Client: The target is a DUF4258 domain-containing protein: MELLLSKHALEQARERGVGINEIKETVQKGAKNLQSKEEGKIVSLYRHIKVIFKKLKNKYFVISVMIRREQNGK

The starting antibody Fv is: VH: EVQLVQSGAEVKKPGESLKISCRGSGYTFTRYLIGWVRQMPGKGLEWMGIIYPGFNFIRYSPSFQGQVTISADKSINTAYLQWSSLKASDTAMYYCARDGDDKRSDNVYFQYWGQGTLVTVSS VL: DIQMTQSPSSLSASVGDRVTITCRASQSIDNDLNWYQQKPGKTPKLLIYAASKLQSGVPSRFSGSGSGTDFTLTISSLQPEDFATYYCQQSDPILILSFGQGTKVEIK

Folding the sequences together gives this model.
């Protein structure tokens, strides 16, 4: 599985102490819902981690990494 | 003030190894991407790769994948560009550059630049 | 990979001229396009980011426009200090970047 991260996702992962393996597990194993049909965004929830990503051919592009539920829209 | 200070010019022979450095100051080193850019004599700018030191995340240009190693040492706010075996065609100016202040954009734009490190490789 | 093609490769112009440089992406990059100036023997300098946002300290005679695949850098009235090489650079959200080949602006 090849994982690509946006600049935004890298910053979020660093700030929240989420490692690359935890992101991979969330993309692979998480409960999935389509967030945006037009943009093809998929939300994946696994344990305390929420990942928003897109599928790109044979790769996964991670757009956002969050802990369970963020307060104050941050 | 944000500064990127690069190691000094190098004169090397083919087959030698080299590690050049880029030390950041005036900002939080782990929060910004650092890019490496090559400029061969008389030629344009070529993006080589980037590193996000806060996550140890590295992306290489396809043209440079396997040709160089990018790394960082967070304890001394320094990024590195490294060759295991230099070639004459590695003769160039090498710049490091820091991503911009806009953290809400995925656009990477090189707002701050190091002074460059001239690497000369000749037999 | 996204290829960036600049036009022209070089141009000659006089002080006071309006100068236009174009940059074309091989696929849509929205507005993730940046412009740099480099004078001989000097480090590159950011002029414009996100297609149209002027970097702090850059004179207002510089402007950028475009989105998608076609982008333009304009110098409304060329000054002596503007003779340089100009580069566009795209920023793919997957963090694979590339520069255009450059446009050299020379004194006529």
């Amino acid at each position: 599985m090849e994982l690509l991260l946006s600049k935004h996702a890298l910053e979020q992962a660093r700030e929240r102490g989420v490692g690359i393996n935890e992101i991979k597990e969330t993309v692979q194993k998480g409960a999935k819902n389509l967030q945006s049909k037009e943009e093809g965004k998929i939300v994946s929830l696994y344990r305390h981690i929420k990942v928003i990503f897109k599928k790109l051919k044979n790769k996964y592009f991670v757009i956002s990494v969050m802990i369970r539920r963020e307060q104050n829209g941050k | 003030e944000v500064q990127l200070v690069q190691s000094g010019a190098e004169v090397k022979k083919p087959g030698e190894s080299l590690k050049i450095s880029c030390r950041g100051s005036g900002y939080t080193f782990t929060r910004y991407l650092i890019g490496w850019v090559r400029q061969m004599p008389g030629k344009g700018l070529e993006w080589m790769g980037i590193i996000y030191p806060g996550f140890n995340f590295i992306r290489y240009s396809p043209s440079f994948q396997g040709q160089v190693t990018i790394s960082a040492d967070k304890s001394i706010n320094t990024a590195y560009l490294q060759w295991s075996s230099l070639k004459a065609s590695d003769t160039a100016m090498y710049y490091c550059a820091r991503d911009g202040d806009d953290k809400r954009s995925d656009n990477v734009y090189f707002q701050y630049w190091g002074q460059g490190t001239l690497v000369t490789v000749s037999s | 990979d996204i290829q960036m093609t600049q036009s022209p490769s070089s141009l000659s112009a006089s002080v006071g001229d309006r100068v236009t440089i174009t940059c074309r992406a091989s696929q849509s990059i929205d507005n993730d396009l940046n412009w740099y100036q480099q004078k001989p023997g000097k480090t590159p300098k950011l002029l414009i980011y996100a297609a149209s946002k002027l970097q702090s300290g850059v004179p207002s005679r510089f402007s950028g426009s475009g989105s998608g695949t076609d982008f333009t850098l304009t110098i409304s009235s060329l000054q002596p200090e503007d003779f340089a090489t100009y580069y566009c650079q795209q920023s793919d959200p997957i963090l694979i970047l590339s520069f255009g080949q450059g446009t050299k602006v020379e004194i006529k």

Consultant: All structures and binding effects here are computed, not measured, and may be mistaken.

Client: Numbering each chain sequentially, the first step is HC R31L with HC K103H. Both original residues form salt bridges with target Glu11, and Arg31 also lies against target Arg14. What happens?

Consultant: Predicted binding is about the same, so the start remains the running best. Leu31 still touches Arg14, and His103 hydrogen-bonds to Glu11. The salt bridges may be dispensable, or removing a positive charge beside Arg14 may offset their loss.

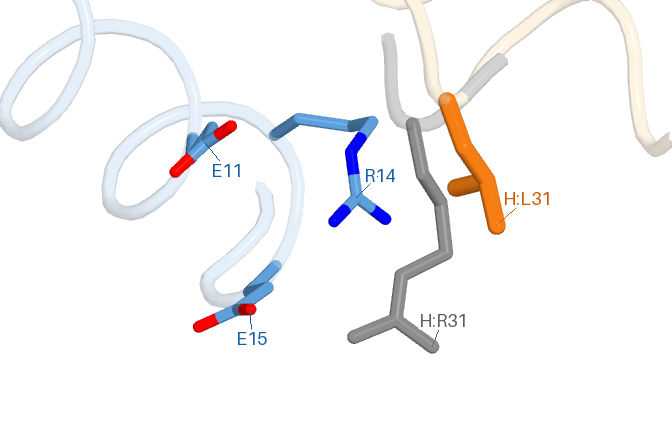
HC R31L near target Glu11 and Arg14, with the old side chain gray, the new one orange and target residues blue. The close-ups each come from a single predicted structure, whose polar contacts are dashed; only those that persist from model to model count as bonds in the text.

Client: What about HC F55R with HC R59Y? Phe55 rests on target Leu10, Ala13, Gly19 and Ile20, while Arg59 grazes target Leu4.

Consultant: Predicted binding is much weaker. Arg55 meets target Ala13, Arg14 and the Val18 backbone but leaves Leu10 and Ile20. Tyr59 gains Leu4 packing and a hydrogen bond to the target's Leu5 backbone. Replacing a ring with a charge on a hydrophobic patch probably costs more.

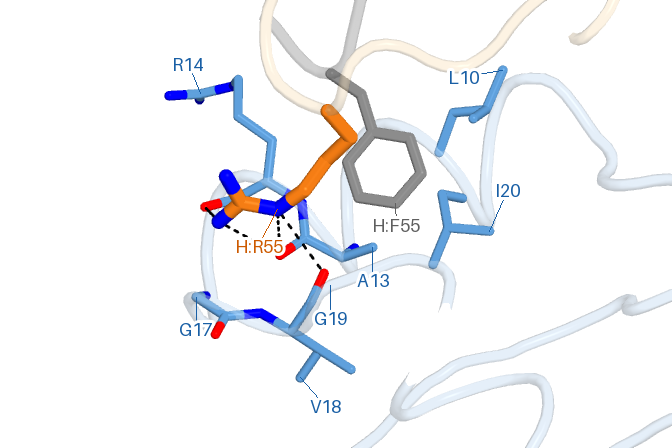
HC F55R beside target Leu10, Ala13, Arg14, Val18 and Ile20.

Client: And HC D106Y with LC P93W? Asp106 hydrogen-bonds to the backbone of target Lys7 and His8, and Pro93 touches target Phe61.

Consultant: The pair greatly weakens predicted binding. Tyr106 lies against His8 without those hydrogen bonds, and Trp93 reaches only Phe61. A carboxylate likely suits the exposed backbone at the start of this helix, though tryptophan's bulk could also matter.

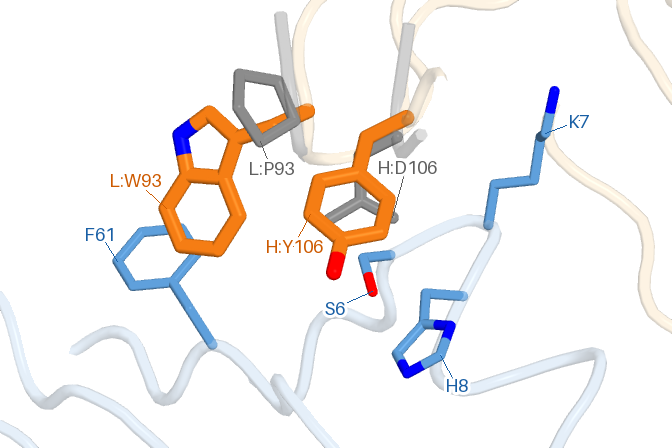
LC P93W and HC D106Y with target Lys7, His8 and Phe61.

Client: Next come HC F57V and HC S105R. Phe57 covers target Leu5 and Leu10, and Ser105 brushes target Lys7.

Consultant: There is no real change in predicted binding, and neither is kept. Val57 trades Leu5 for target Ile20, perhaps an even hydrophobic exchange, while Arg105 stays peripheral.

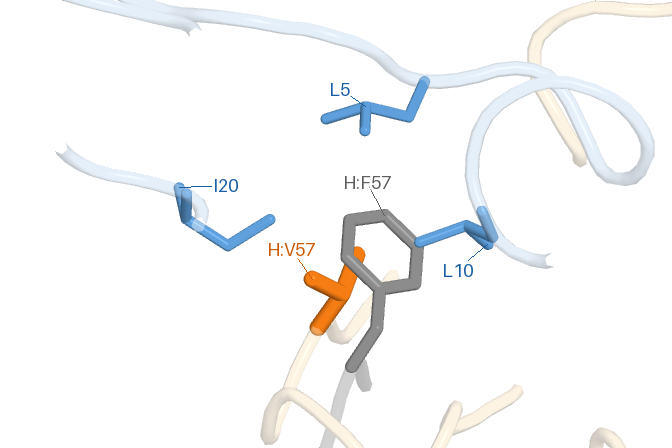
HC F57V near target Leu5, Leu10 and Ile20.

Client: How about HC D99I with HC S105D? Asp99 forms a salt bridge with target Lys7, which Ser105 only skims.

Consultant: Predicted binding is far weaker, and the complex has no reliable arrangement from which to read contacts. Isoleucine may sit badly beside the lysine's charge, or Asp105 may disturb an already acidic CDR-H3.

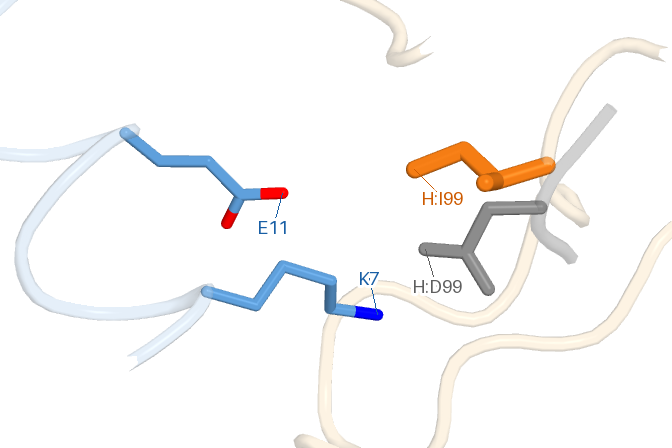
HC D99I with target Lys7 and Glu11.

Client: What of HC S105G with LC L95F? Leu95 presses against target Lys7, and Ser105 sits at that lysine's fringe.

Consultant: Much weaker binding is predicted. Phe95 touches target Ser6, Lys7 and Leu10, and Gly105 remains marginal, so the contacts don't explain the drop. Crowding or a looser loop might.

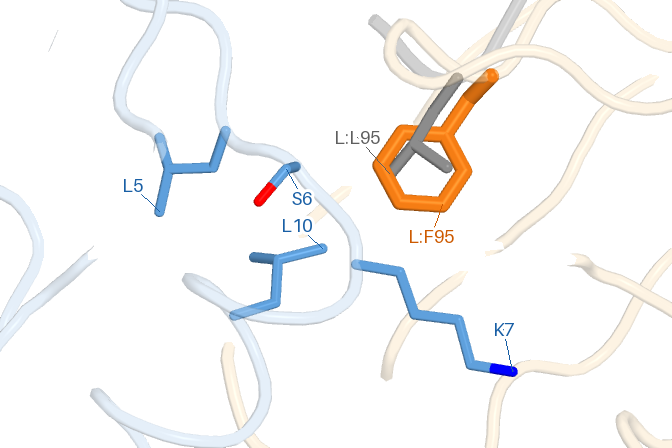
LC L95F beside target Ser6, Lys7 and Leu10.

Client: Now take HC Y52F with HC F57Y. Tyr52 lies on target Leu10 and Arg14 and hydrogen-bonds to Glu11 and Arg14. Phe57 contacts target Leu5 and Leu10.

Consultant: Predicted binding is stronger, and this becomes the running best. Phe52 keeps the packing without the hydrogen bonds. Tyr57 adds target Leu4 and a hydrogen bond to the Leu5 backbone. A hydroxyl may be more useful at that strand than among flexible charged side chains, but neither mutation is tested alone.

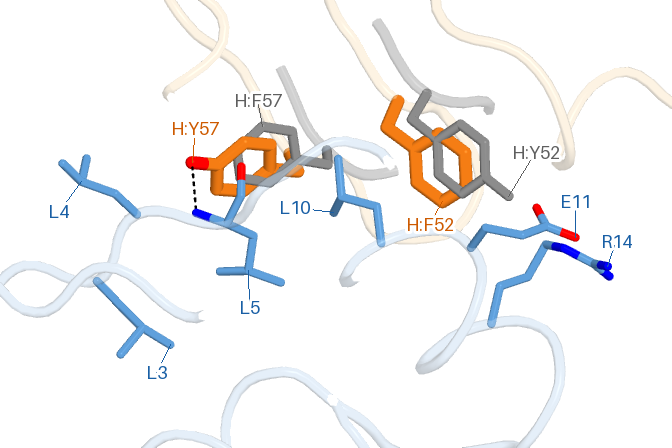
HC F57Y and HC Y52F with target Leu4, Leu5, Leu10, Glu11 and Arg14.

Client: From there, what do HC F52V and HC Y57L do? They replace the rings touching target Leu10 and Arg14, and Leu4, Leu5 and Leu10, respectively.

Consultant: They leave predicted binding much weaker. Both new residues reach only Leu10, and the Leu5 hydrogen bond disappears. Shrinking both rings together probably leaves too much surface uncovered.

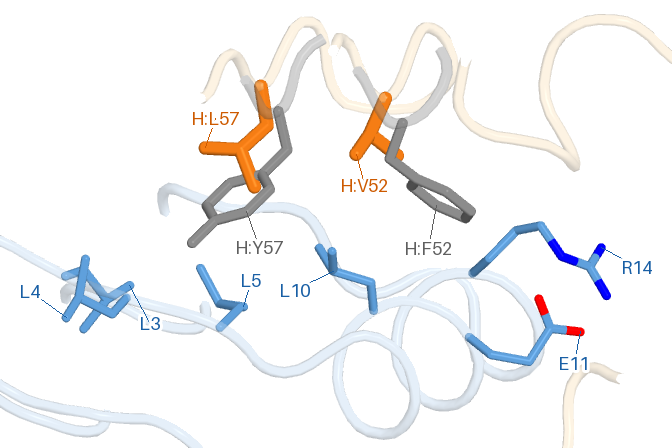
HC Y57L and HC F52V near target Leu4, Leu5, Leu10 and Arg14.

Client: And HC S105V with LC I94P? Ser105 hardly meets target Lys7, while Ile94 rests on target Leu4 and Phe61.

Consultant: Binding is predicted to be weaker. Pro94 keeps both contacts. Val105 gains a backbone hydrogen bond to Lys7, but HC Asp102 and Asp106 lose theirs to that residue. The loop's rearrangement may contribute, as may proline's rigidity.

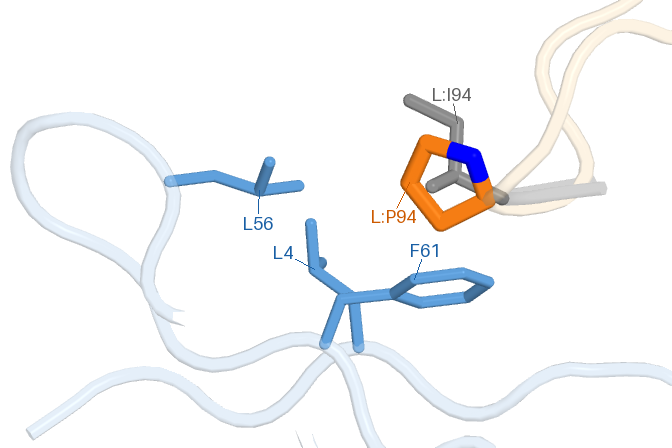
LC I94P beside target Leu4, Leu56 and Phe61.

Client: What about HC Y57W with HC S105Q? Tyr57 has its hydrophobic contacts and the hydrogen bond to target Leu5, and Ser105 just grazes target Lys7.

Consultant: This weakens predicted binding. Trp57 spreads to target Leu3 and Ile20 but lacks the hydrogen bond. Gln105's backbone bonds to Lys7, while HC Asp102 and Asp106 again let go. The wider hydrophobic contact apparently fails to repay the polar losses.

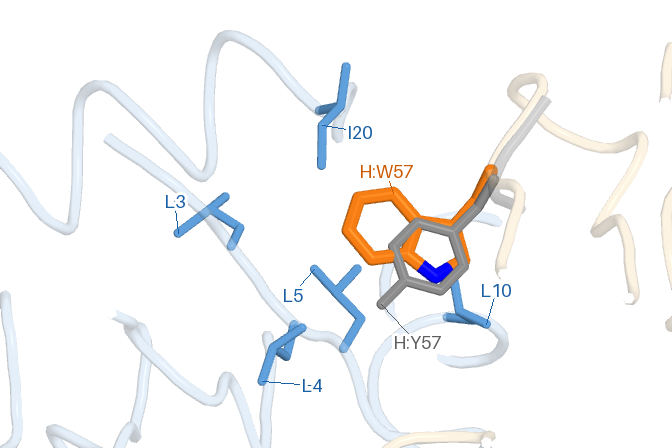
HC Y57W with target Leu3, Leu4, Leu5, Leu10 and Ile20.

Client: Then HC Y57M with HC R59M? Tyr57 holds the target strand at Leu4 and Leu5, and Arg59 lightly touches target Glu2 and Leu4.

Consultant: Predicted binding comes out weaker. Met57 keeps the tyrosine's packing partners, and Met59 settles on Leu4. Neither side chain can donate a hydrogen bond to the Leu5 backbone, a plausible cause.

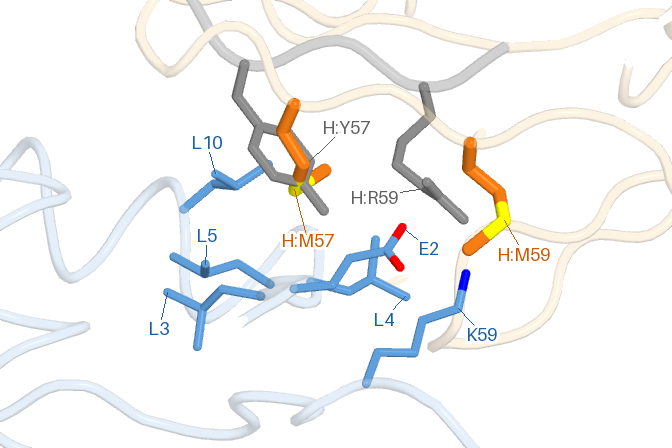
HC Y57M and HC R59M near target Glu2, Leu4, Leu5 and Leu10.

Client: How do HC F52L and HC F55Y fare? Phe52 touches target Leu10 and Arg14. Phe55 now touches those two, plus Ala13, Val18 and Ile20.

Consultant: Predicted binding stays level, so the running best stands. Leu52 loses Arg14, while Tyr55 keeps its patch and hydrogen-bonds to the backbone of Val18 and Ile20. Loss and gain may cancel.

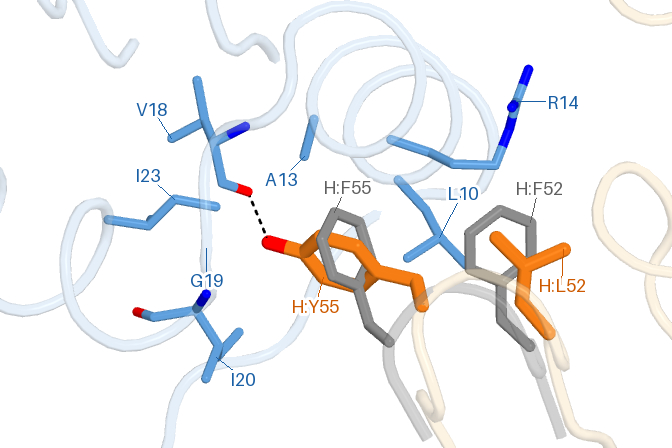
HC F55Y and HC F52L with target Leu10, Arg14, Val18 and Ile20.

Client: What about HC Y57D with LC I94G? Both old residues touch target Leu4. Tyr57 also holds Leu5 and Leu10, and Ile94 meets Phe61.

Consultant: Predicted binding is essentially unchanged, and neither carries forward. Asp57 retains only Leu10, and Gly94 makes scant contact. However, HC Arg59 takes over the Leu4 packing and the Leu5 hydrogen bond, which may compensate. HC Asp102 and Asp106 lose their Lys7 bonds here too, so that loss alone need not be costly.

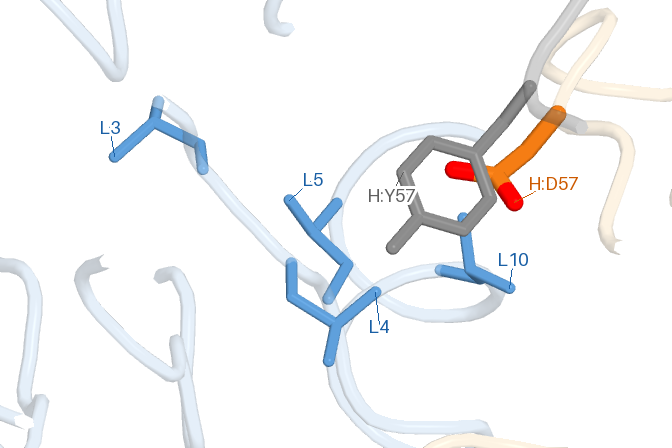
HC Y57D beside target Leu4, Leu5 and Leu10.

Client: And HC D102E with LC I94N? Asp102's backbone hydrogen-bonds to target Lys7, and Ile94 lies over target Leu4 and Phe61.

Consultant: Again, predicted binding is similar, and the running best holds. Glu102 scarcely reaches Lys7, and Asn94 keeps only Phe61. These positions seem tolerant, though a new hydrogen bond from HC Thr30 to target Arg14 may help.

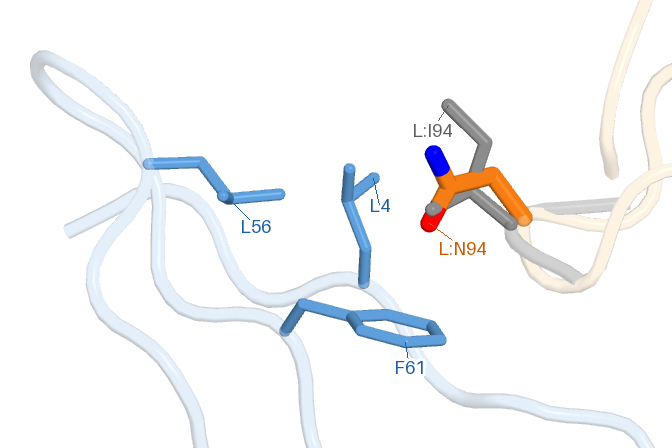
LC I94N near target Leu4, Leu56 and Phe61.

Client: What happens with HC L33F and HC D99S? Both old residues lie against target Lys7, Asp99 through a salt bridge.

Consultant: The step makes little difference to predicted binding and is not kept. Ser99 has no consistent target contact, while Phe33 touches both Lys7 and target Leu10. The salt bridge therefore looks replaceable, at least with a small polar residue and extra packing nearby.

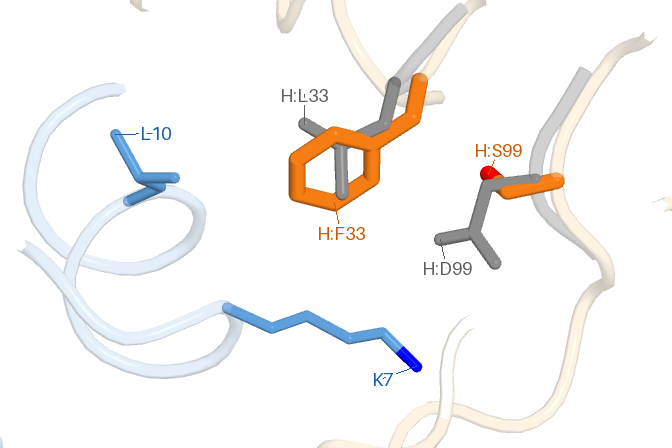
HC L33F and HC D99S with target Lys7 and Leu10.

Client: How about HC G54F with HC D106E? Gly54 makes no lasting target contact, and Asp106 bonds to the backbone of target Lys7 and His8.

Consultant: Stronger binding is predicted, making this the running best. Phe54 lies against target Arg14, whose flat charged group suits an aromatic ring. The longer Glu106 keeps both backbone bonds, adds one to target Ser6 and packs against His8. Either mutation or both could be responsible.

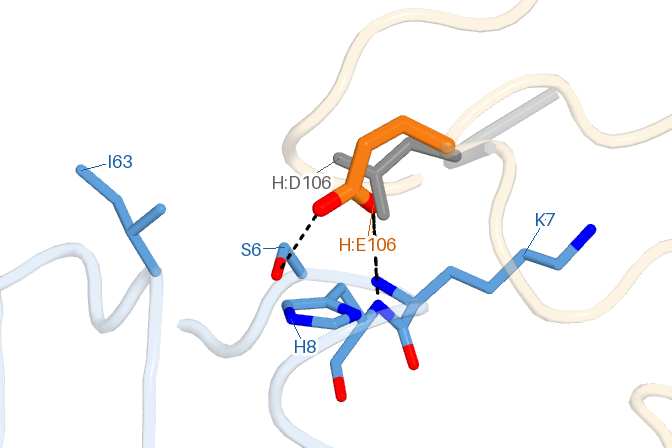
HC D106E beside target Ser6, Lys7 and His8.

Client: Which design is best overall?

Consultant: The one carrying HC Y52F, G54F, F57Y and D106E. Its predicted binding is much stronger than the start's, and its modelled interface is confident. The sequence is: VH: EVQLVQSGAEVKKPGESLKISCRGSGYTFTRYLIGWVRQMPGKGLEWMGIIFPFFNYIRYSPSFQGQVTISADKSINTAYLQWSSLKASDTAMYYCARDGDDKRSENVYFQYWGQGTLVTVSS VL: DIQMTQSPSSLSASVGDRVTITCRASQSIDNDLNWYQQKPGKTPKLLIYAASKLQSGVPSRFSGSGSGTDFTLTISSLQPEDFATYYCQQSDPILILSFGQGTKVEIK

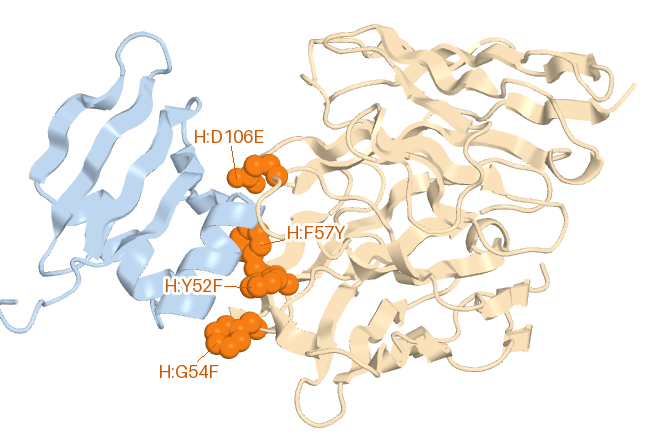
The whole final complex, with the target pale blue, the binder pale orange and side chains that differ from the start as orange spheres.

Client: So what does this target want from a binder?

Consultant: The predictions favor aromatic rings at HC 52, 54 and 55 over target Leu10, Ala13, Arg14 and Ile20. They favor a hydrogen bond to the target's Leu5 backbone, with tyrosine at HC 57 supplying it alongside packing. Around target Ser6, Lys7 and His8, they favor a carboxylate at HC 106, with Asp or a small polar residue at HC 99 and leucine at LC 95. HC 31, 102 and 103 and LC 94 appear more forgiving.

Since every mutation comes in a pair, the cautions are tentative. The predictions argue against arginine at HC 55, isoleucine at HC 99, shrinking HC 52 and 57 together, and bulky rings at HC 106 or LC 93 and 95.